Interviewer: The target is a pectinesterase inhibitor domain-containing protein from cotton, Gossypium, and the binder is a nanobody.

The target sequence is: MASPIYNFHFPLALLAMAATAFIHPALSDGSTQQLIDKICRSVEEYAFCSNTFNQNIKGSSANITALTQITVEQALNNATNTHSFIVGLLCNTTDPAEKNALTTCENAYRLVTSNFNEATMHFFEGDYGSMLDSERRSPRAQESCITIFSTPPTPPNPVADRNRQMRILIAMAVVTGMELTSKLS

The starting nanobody is: EVQLVESGGGLVQPGGSLRLSCAASGFEFRLYHMAWYRQAPGKGRELVAGIAWDGDIDYADSVKGRFTISRDNAKNTLYLQMNSLRPEDTAVYYCAAWHVGRGRWGTDADYWGQGTLVTVSS

Backbone model:
Amino acid sequence: MASPIYNFHFPLALLAMAATAFIHPALSDGSTQQLIDKICRSVEEYAFCSNTFNQNIKGSSANITALTQITVEQALNNATNTHSFIVGLLCNTTDPAEKNALTTCENAYRLVTSNFNEATMHFFEGDYGSMLDSERRSPRAQESCITIFSTPPTPPNPVADRNRQMRILIAMAVVTGMELTSKLS
Amino acid sequence: EVQLVESGGGLVQPGGSLRLSCAASGFEFRLYHMAWYRQAPGKGRELVAGIAWDGDIDYADSVKGRFTISRDNAKNTLYLQMNSLRPEDTAVYYCAAWHVGRGRWGTDADYWGQGTLVTVSS
Repeated sequence: MASPIYNFHFPLALLAMAATAFIHPALSDGSTQQLIDKICRSVEEYAFCSNTFNQNIKGSSANITALTQITVEQALNNATNTHSFIVGLLCNTTDPAEKNALTTCENAYRLVTSNFNEATMHFFEGDYGSMLDSERRSPRAQESCITIFSTPPTPPNPVADRNRQMRILIAMAVVTGMELTSKLS
Repeated sequence: EVQLVESGGGLVQPGGSLRLSCAASGFEFRLYHMAWYRQAPGKGRELVAGIAWDGDIDYADSVKGRFTISRDNAKNTLYLQMNSLRPEDTAVYYCAAWHVGRGRWGTDADYWGQGTLVTVSS
């Protein structure tokens, strides 16, 4: 097993190394993939979860701390981008029901973004307990934006896909943070 | 297959006690907020008590001081101790579960049990 302390049962050795040495998600080592599998079986879309981790792993392995960093950064980036998207839509929205729904969502995503800013800060300070506390406030913070589009008068939902992705990223961050702080065992 | 199976319901006199259990399987129980809801004949389903994954608890005002919710993550079981029962507590009691990343009571649950009937009558 000449390849890696990181990945080893890939003994064909060397043919594959060139194609796979490039931090492609599918080629991280077996213990990293087992950890990703453990986390991603616990969220609503395994493929989205697995792809998010594998697309952002640097090198051939990642421990639970590295996976946690991916979750807080991806959640913060998604929340920030979605908040900006909603603000942009509000500039051009005149229908009262659509405006009310987007205003609700703007407030919700402002809170989610604030929570993940805090979580990111706590992660880099090494205060993983406070990081987890900040993350787990986010499902409730997002809730009003999810439900407003199914509340009469049921305006068109321009953020359905973004809400779905944000919901999954929040769950990934919470579950991964629980693993990091040993609250899963 | 996910299952939530309630037990412990029955007929009891006013002032009596019952202990409800909800046995959970098919999901990682410790990753879920859990709650008891009830539905009296001709009425909507209402929250009785909820217990979050981390132990945070809410009670409906009508049951505070009389009912105690608890969970045992090692046994994958949710409990409701009901004391000082009144005729108004007569209902079908349901167990409900929410994944920690999706929300908690006050929203539609990920899973519901089949219910257990509690009748409080002399």

What is the site like?

Designer: It is mostly helical. The target's Ala171, Val174, Val175 and Met178 offer a hydrophobic surface, accompanied by charged residues such as Arg136, Arg140 and Glu143, and a loop carrying Val43 and Glu44. Every structure and outcome here is computed, and none is measured.

Interviewer: With the starting design as the baseline, what does H99Y in CDR3 do?

Designer: It ranks worse. The binder's His99 hydrogen-bonds to the backbone of target Ser42. Losing that bond may matter in this background, but the variant has no reliable pose to show it.

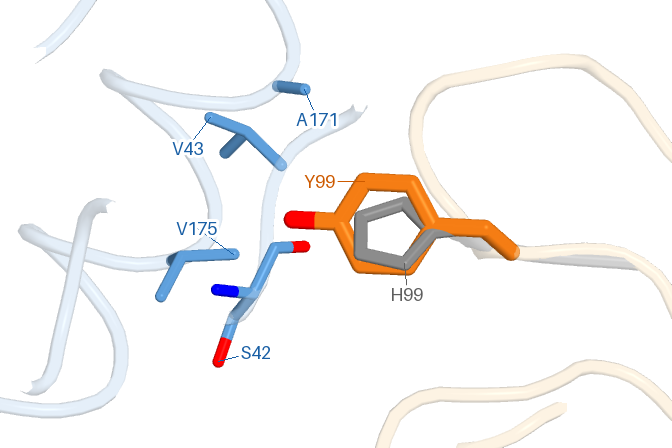
H99Y laid onto the baseline pose near target Ser42 and Val43, with the old side chain gray, the new one orange and target residues blue. The close-ups each come from a single predicted structure, whose polar contacts are dashed; some don't hold up in repeat predictions, and the text doesn't count them.

Interviewer: What about R30W, D54I and V100I, one in each CDR?

Designer: Predicted binding is reduced. In the baseline, binder Arg30 rests against target Leu184, binder Asp54 forms a salt bridge with target Arg136, and binder Val100 meets target Val174. Isoleucine cannot keep that bridge, though with three mutations and an uncertain pose, the cause stays open.

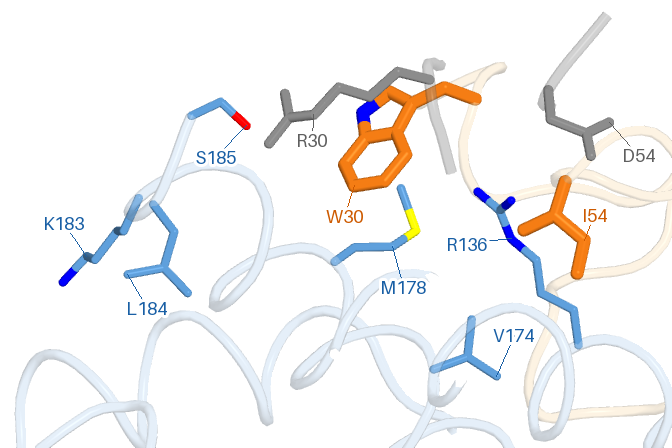
R30W and D54I, with target Arg136, Met178 and Leu184.

Interviewer: And R30L with G101F?

Designer: That is a poorer predicted binder, with no dependable placement. Besides replacing the arginine against target Leu184, it puts a ring at binder Gly101, which grazes target Pro139, Arg167 and Ala171. There may be too little room.

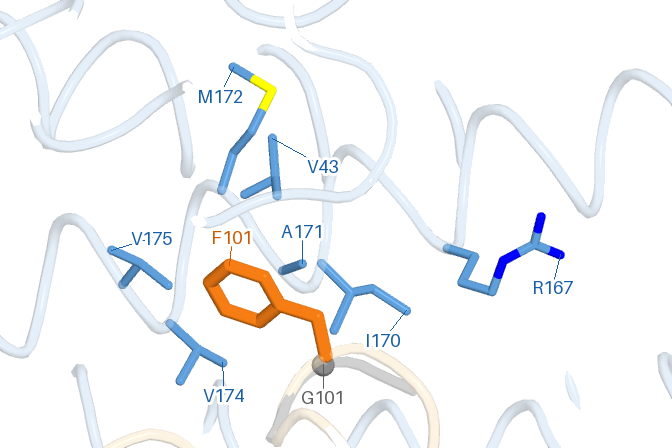
G101F laid onto the baseline pose, near target Arg167, Ile170 and Ala171.

Interviewer: How do E28D, W53Y and R102K fare together?

Designer: They rank worse. Binder Glu28 only brushes target Ser42, but binder Trp53 lies against target Arg136, Met178 and Lys183, and binder Arg102 pairs with target Glu44. Each mutation is chemically conservative, yet together they leave the pose unresolved.

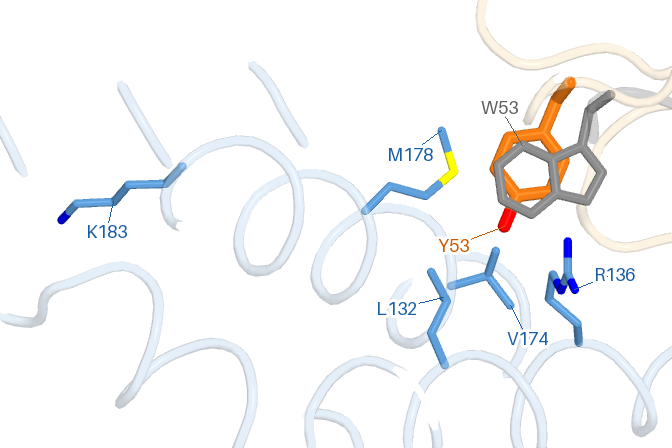
W53Y, with target Arg136, Met178 and Lys183.

Interviewer: What does G101W do alone?

Designer: It is expected to give a weaker binder. No trustworthy pose emerges, so I can only infer that CDR3 needs glycine's small size or backbone freedom beside target Ala171.

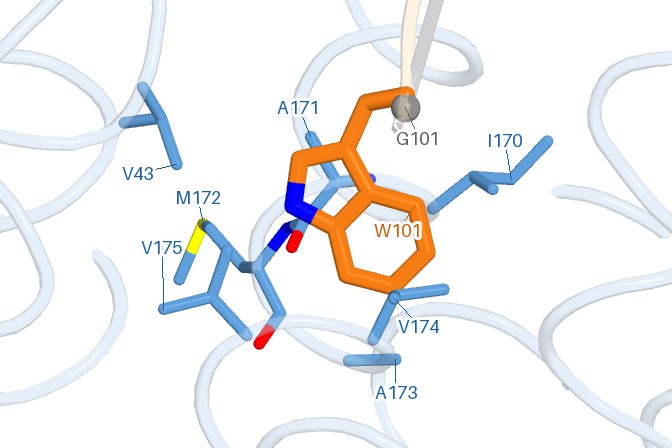
G101W laid onto the baseline pose, near target Ile170, Ala171 and Val174.

Interviewer: How about L31F with G103I?

Designer: The pair ranks worse. Binder Leu31 sits against target Ser42, Met178 and Leu184, while binder Gly103 just reaches target Pro139. Both mutations add hydrophobic bulk, but the variant cannot be placed confidently, and neither can be singled out.

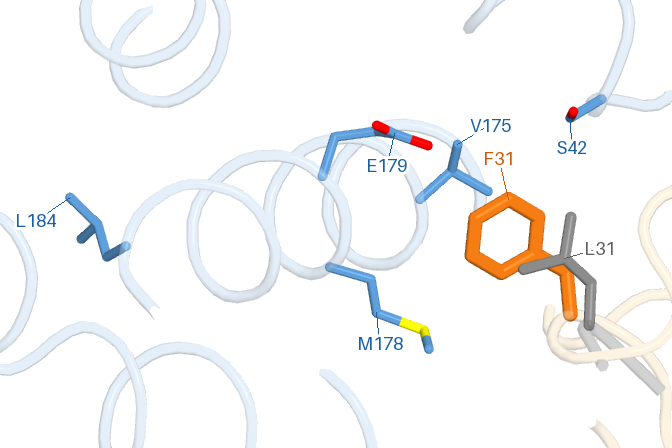
L31F, with target Ser42, Met178 and Leu184.

Interviewer: And E28G with H99W?

Designer: Predicted binding falls, so the starting design remains the baseline. The variant replaces both the binder's light Glu28 contact with target Ser42 and the histidine bonded to that serine's backbone. Where the tryptophan would settle is unclear.

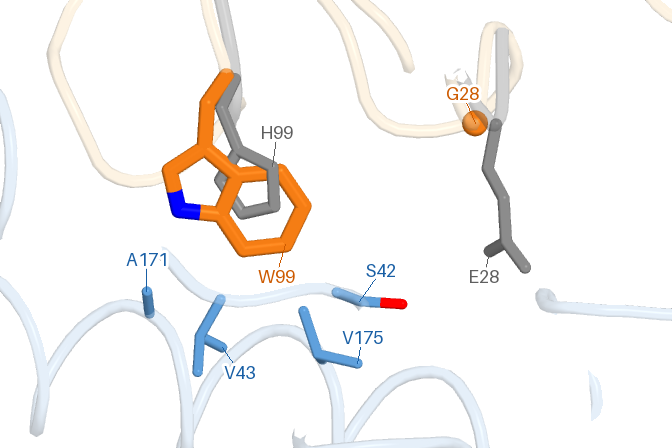
H99W and E28G laid onto the baseline pose, near target Ser42 and Val43.

Interviewer: What happens with G103W?

Designer: It ranks far better and becomes the baseline. Where glycine hardly meets target Pro139, the binder's Trp103 packs against target Arg140 and Glu143. Its broad ring plausibly covers the aliphatic stretches of those charged side chains. Elsewhere, binder Arg104 no longer sits near the like charge of target Arg140, which may help, although binder Arg102 loses its salt bridge to target Glu44.

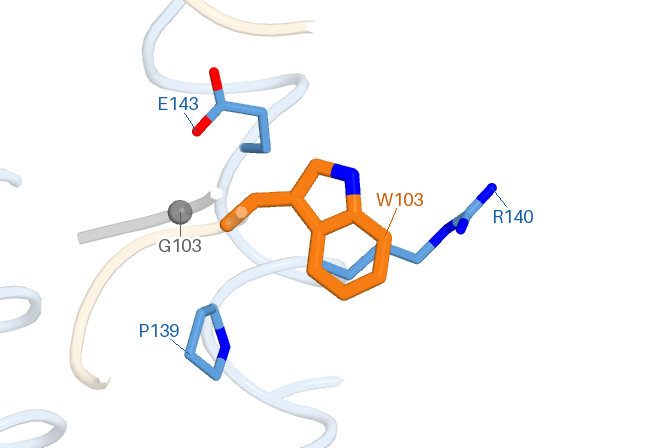
G103W, with target Pro139, Arg140 and Glu143.

Interviewer: From there, what do W53Y, R102K and W103T do?

Designer: Predicted binding is greatly reduced, with no reliable pose. Threonine cannot cover target Arg140 and Glu143 as tryptophan does, which makes it a suspect. However, the binder's well-packed Trp53 and its lightly engaged Arg102 change too.

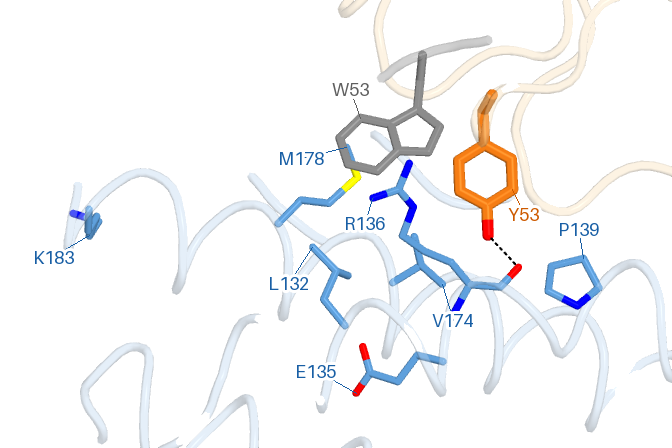
W53Y, with target Leu132, Arg136, Val174 and Met178.

Interviewer: And W53Y by itself?

Designer: Predicted binding is essentially unchanged, and the baseline stays. The binder's Tyr53 keeps the packing against target Arg136 and Met178 and adds a hydrogen bond to that arginine. It gives up target Leu132 and Lys183, while binder Leu31 loses target Leu184. A smaller ring seems sufficient, so this mutation alone is unlikely to explain the previous drop.

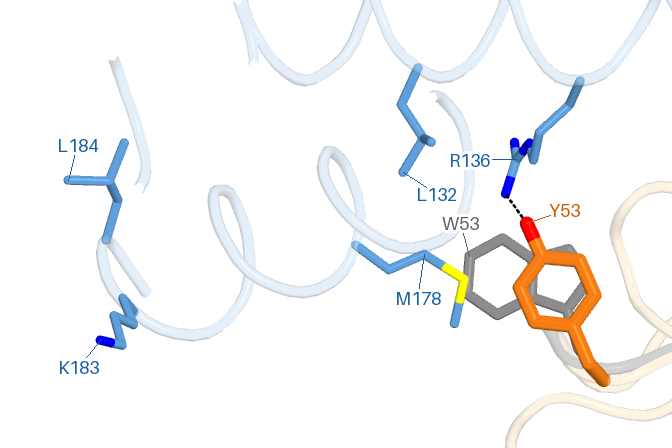
W53Y, with target Leu132, Arg136, Met178 and Lys183.

Interviewer: What about E28T with G101D?

Designer: That variant ranks far worse. Binder position 28 skims target Ser42 either way. The binder's Asp101 now presses against target Arg167 and Ala171, but brings its negative charge near target Glu44, and binder Thr107 loses contact with target Glu143. Repulsion may add to the cost of replacing glycine.

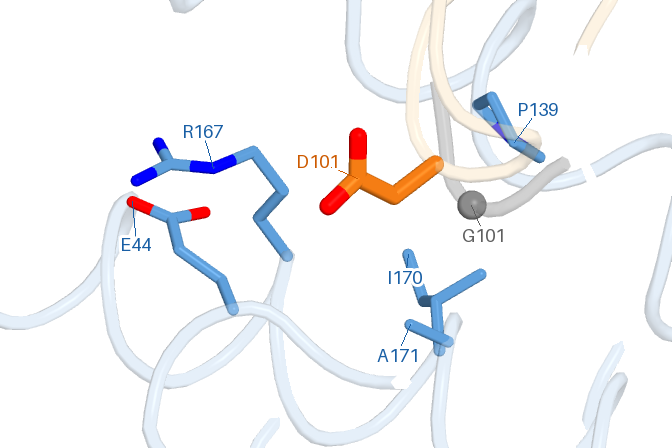
G101D, with target Glu44, Arg167 and Ala171.

Interviewer: How does the combination of L31F, W53F and G106T do?

Designer: It is a better predicted binder, and all three mutations carry forward. Binder Phe31 keeps target Val175 and Met178 and trades Leu184 for Ser42. Binder Phe53 retains target Arg136 and Met178, so two rings now meet that methionine, whose flexible side chain suits aromatic partners. Binder Thr106 makes slight contact with target Glu143 as binder Thr107 loses it. Binder Arg30 gains a salt bridge to target Glu179, though it also nears the positive target Lys38. No single mutation can take the credit.

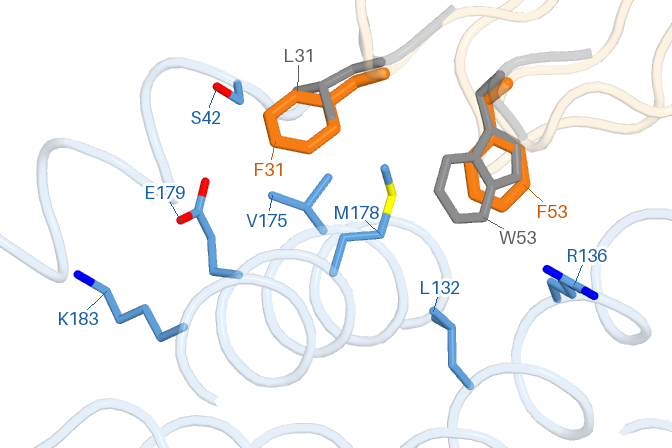
L31F and W53F, with target Ser42, Arg136, Val175 and Met178.

Interviewer: What follows from Y32H with H99Y?

Designer: Predicted binding improves, making this the baseline. Binder position 32 has no steady target contact before or after. The binder's Tyr99 exchanges histidine's hydrogen bond to target Ser42 and contact with Ala171 for packing along target Ser42, Val43 and Glu44. Binder Phe53 gains target Val174, binder Val100 gains target Ala171, and binder Arg102 recovers its bridge to target Glu44. Since H99Y alone ranks worse in the starting design, its effect seems to depend on Y32H, the intervening mutations, or both.

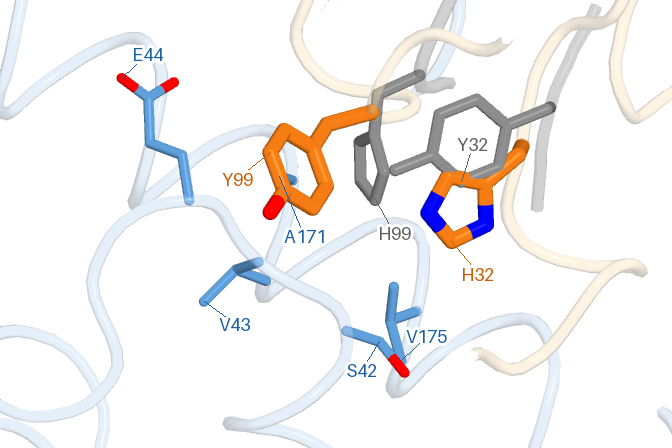
H99Y and Y32H, with target Ser42, Val43 and Glu44.

Interviewer: And F31Y, G101L and W103Y?

Designer: The variant is expected to be a much weaker binder, and its pose is uncertain. It adds a hydroxyl to the ring against target Val175 and Met178, crowds the glycine position, and shrinks the ring covering target Pro139, Arg140 and Glu143. Any could contribute, though the result fits the other replacements of binder Gly101.

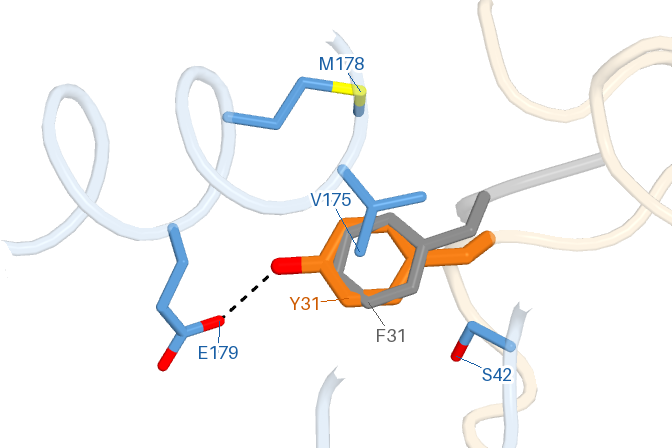
F31Y, with target Ser42, Val175, Met178 and Glu179.

Interviewer: What does Y99E do?

Designer: It ranks far worse. The binder's Glu99 still lies against target Val43 and Glu44, and even hydrogen-bonds to the latter's backbone. But it stops packing against target Ser42 and puts two acids close together, while binder Arg102 loses its bridge to target Glu44. Repulsion probably outweighs the gains, which include binder Glu28 settling against target Ser42.

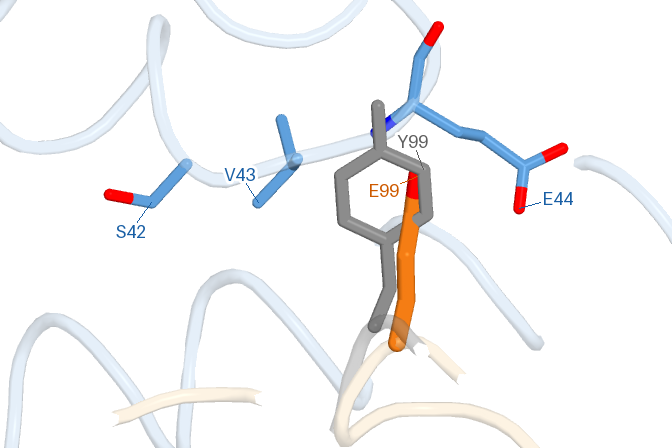
Y99E, with target Ser42, Val43 and Glu44.

Interviewer: Which design ranks best overall?

Designer: The one carrying L31F, Y32H, W53F, H99Y, G103W and G106T. It ranks far better than the start, and its interface is predicted with confidence.

Its sequence is: EVQLVESGGGLVQPGGSLRLSCAASGFEFRFHHMAWYRQAPGKGRELVAGIAFDGDIDYADSVKGRFTISRDNAKNTLYLQMNSLRPEDTAVYYCAAWYVGRWRWTTDADYWGQGTLVTVSS

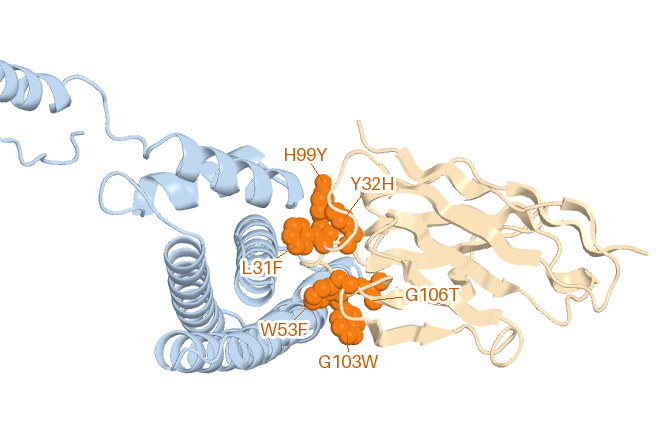
The whole final complex, with the target pale blue, the binder pale orange and side chains that differ from the start as orange spheres.

Interviewer: So what does this target want from a binder?

Designer: The predictions favor aromatic packing supported by complementary charges. The clearest case is tryptophan at binder position 103, across target Pro139, Arg140 and Glu143. In the best-ranked combination, binder Phe31 and Phe53 share target Met178, though position 53 tolerates other aromatics. Binder Val100 covers target Ala171 and Val174, and binder Tyr99, given suitable surroundings, lines target Ser42 to Glu44.

Around that packing, binder Arg30, Asp54 and Arg102 pair with target Glu179, Arg136 and Glu44 respectively, and binder Thr106 hydrogen-bonds to target Glu143, although no variant isolates these positions. The predictions also favor keeping glycine at binder position 101, avoiding acidic side chains near target Glu44, and judging each mutation alongside the others it travels with.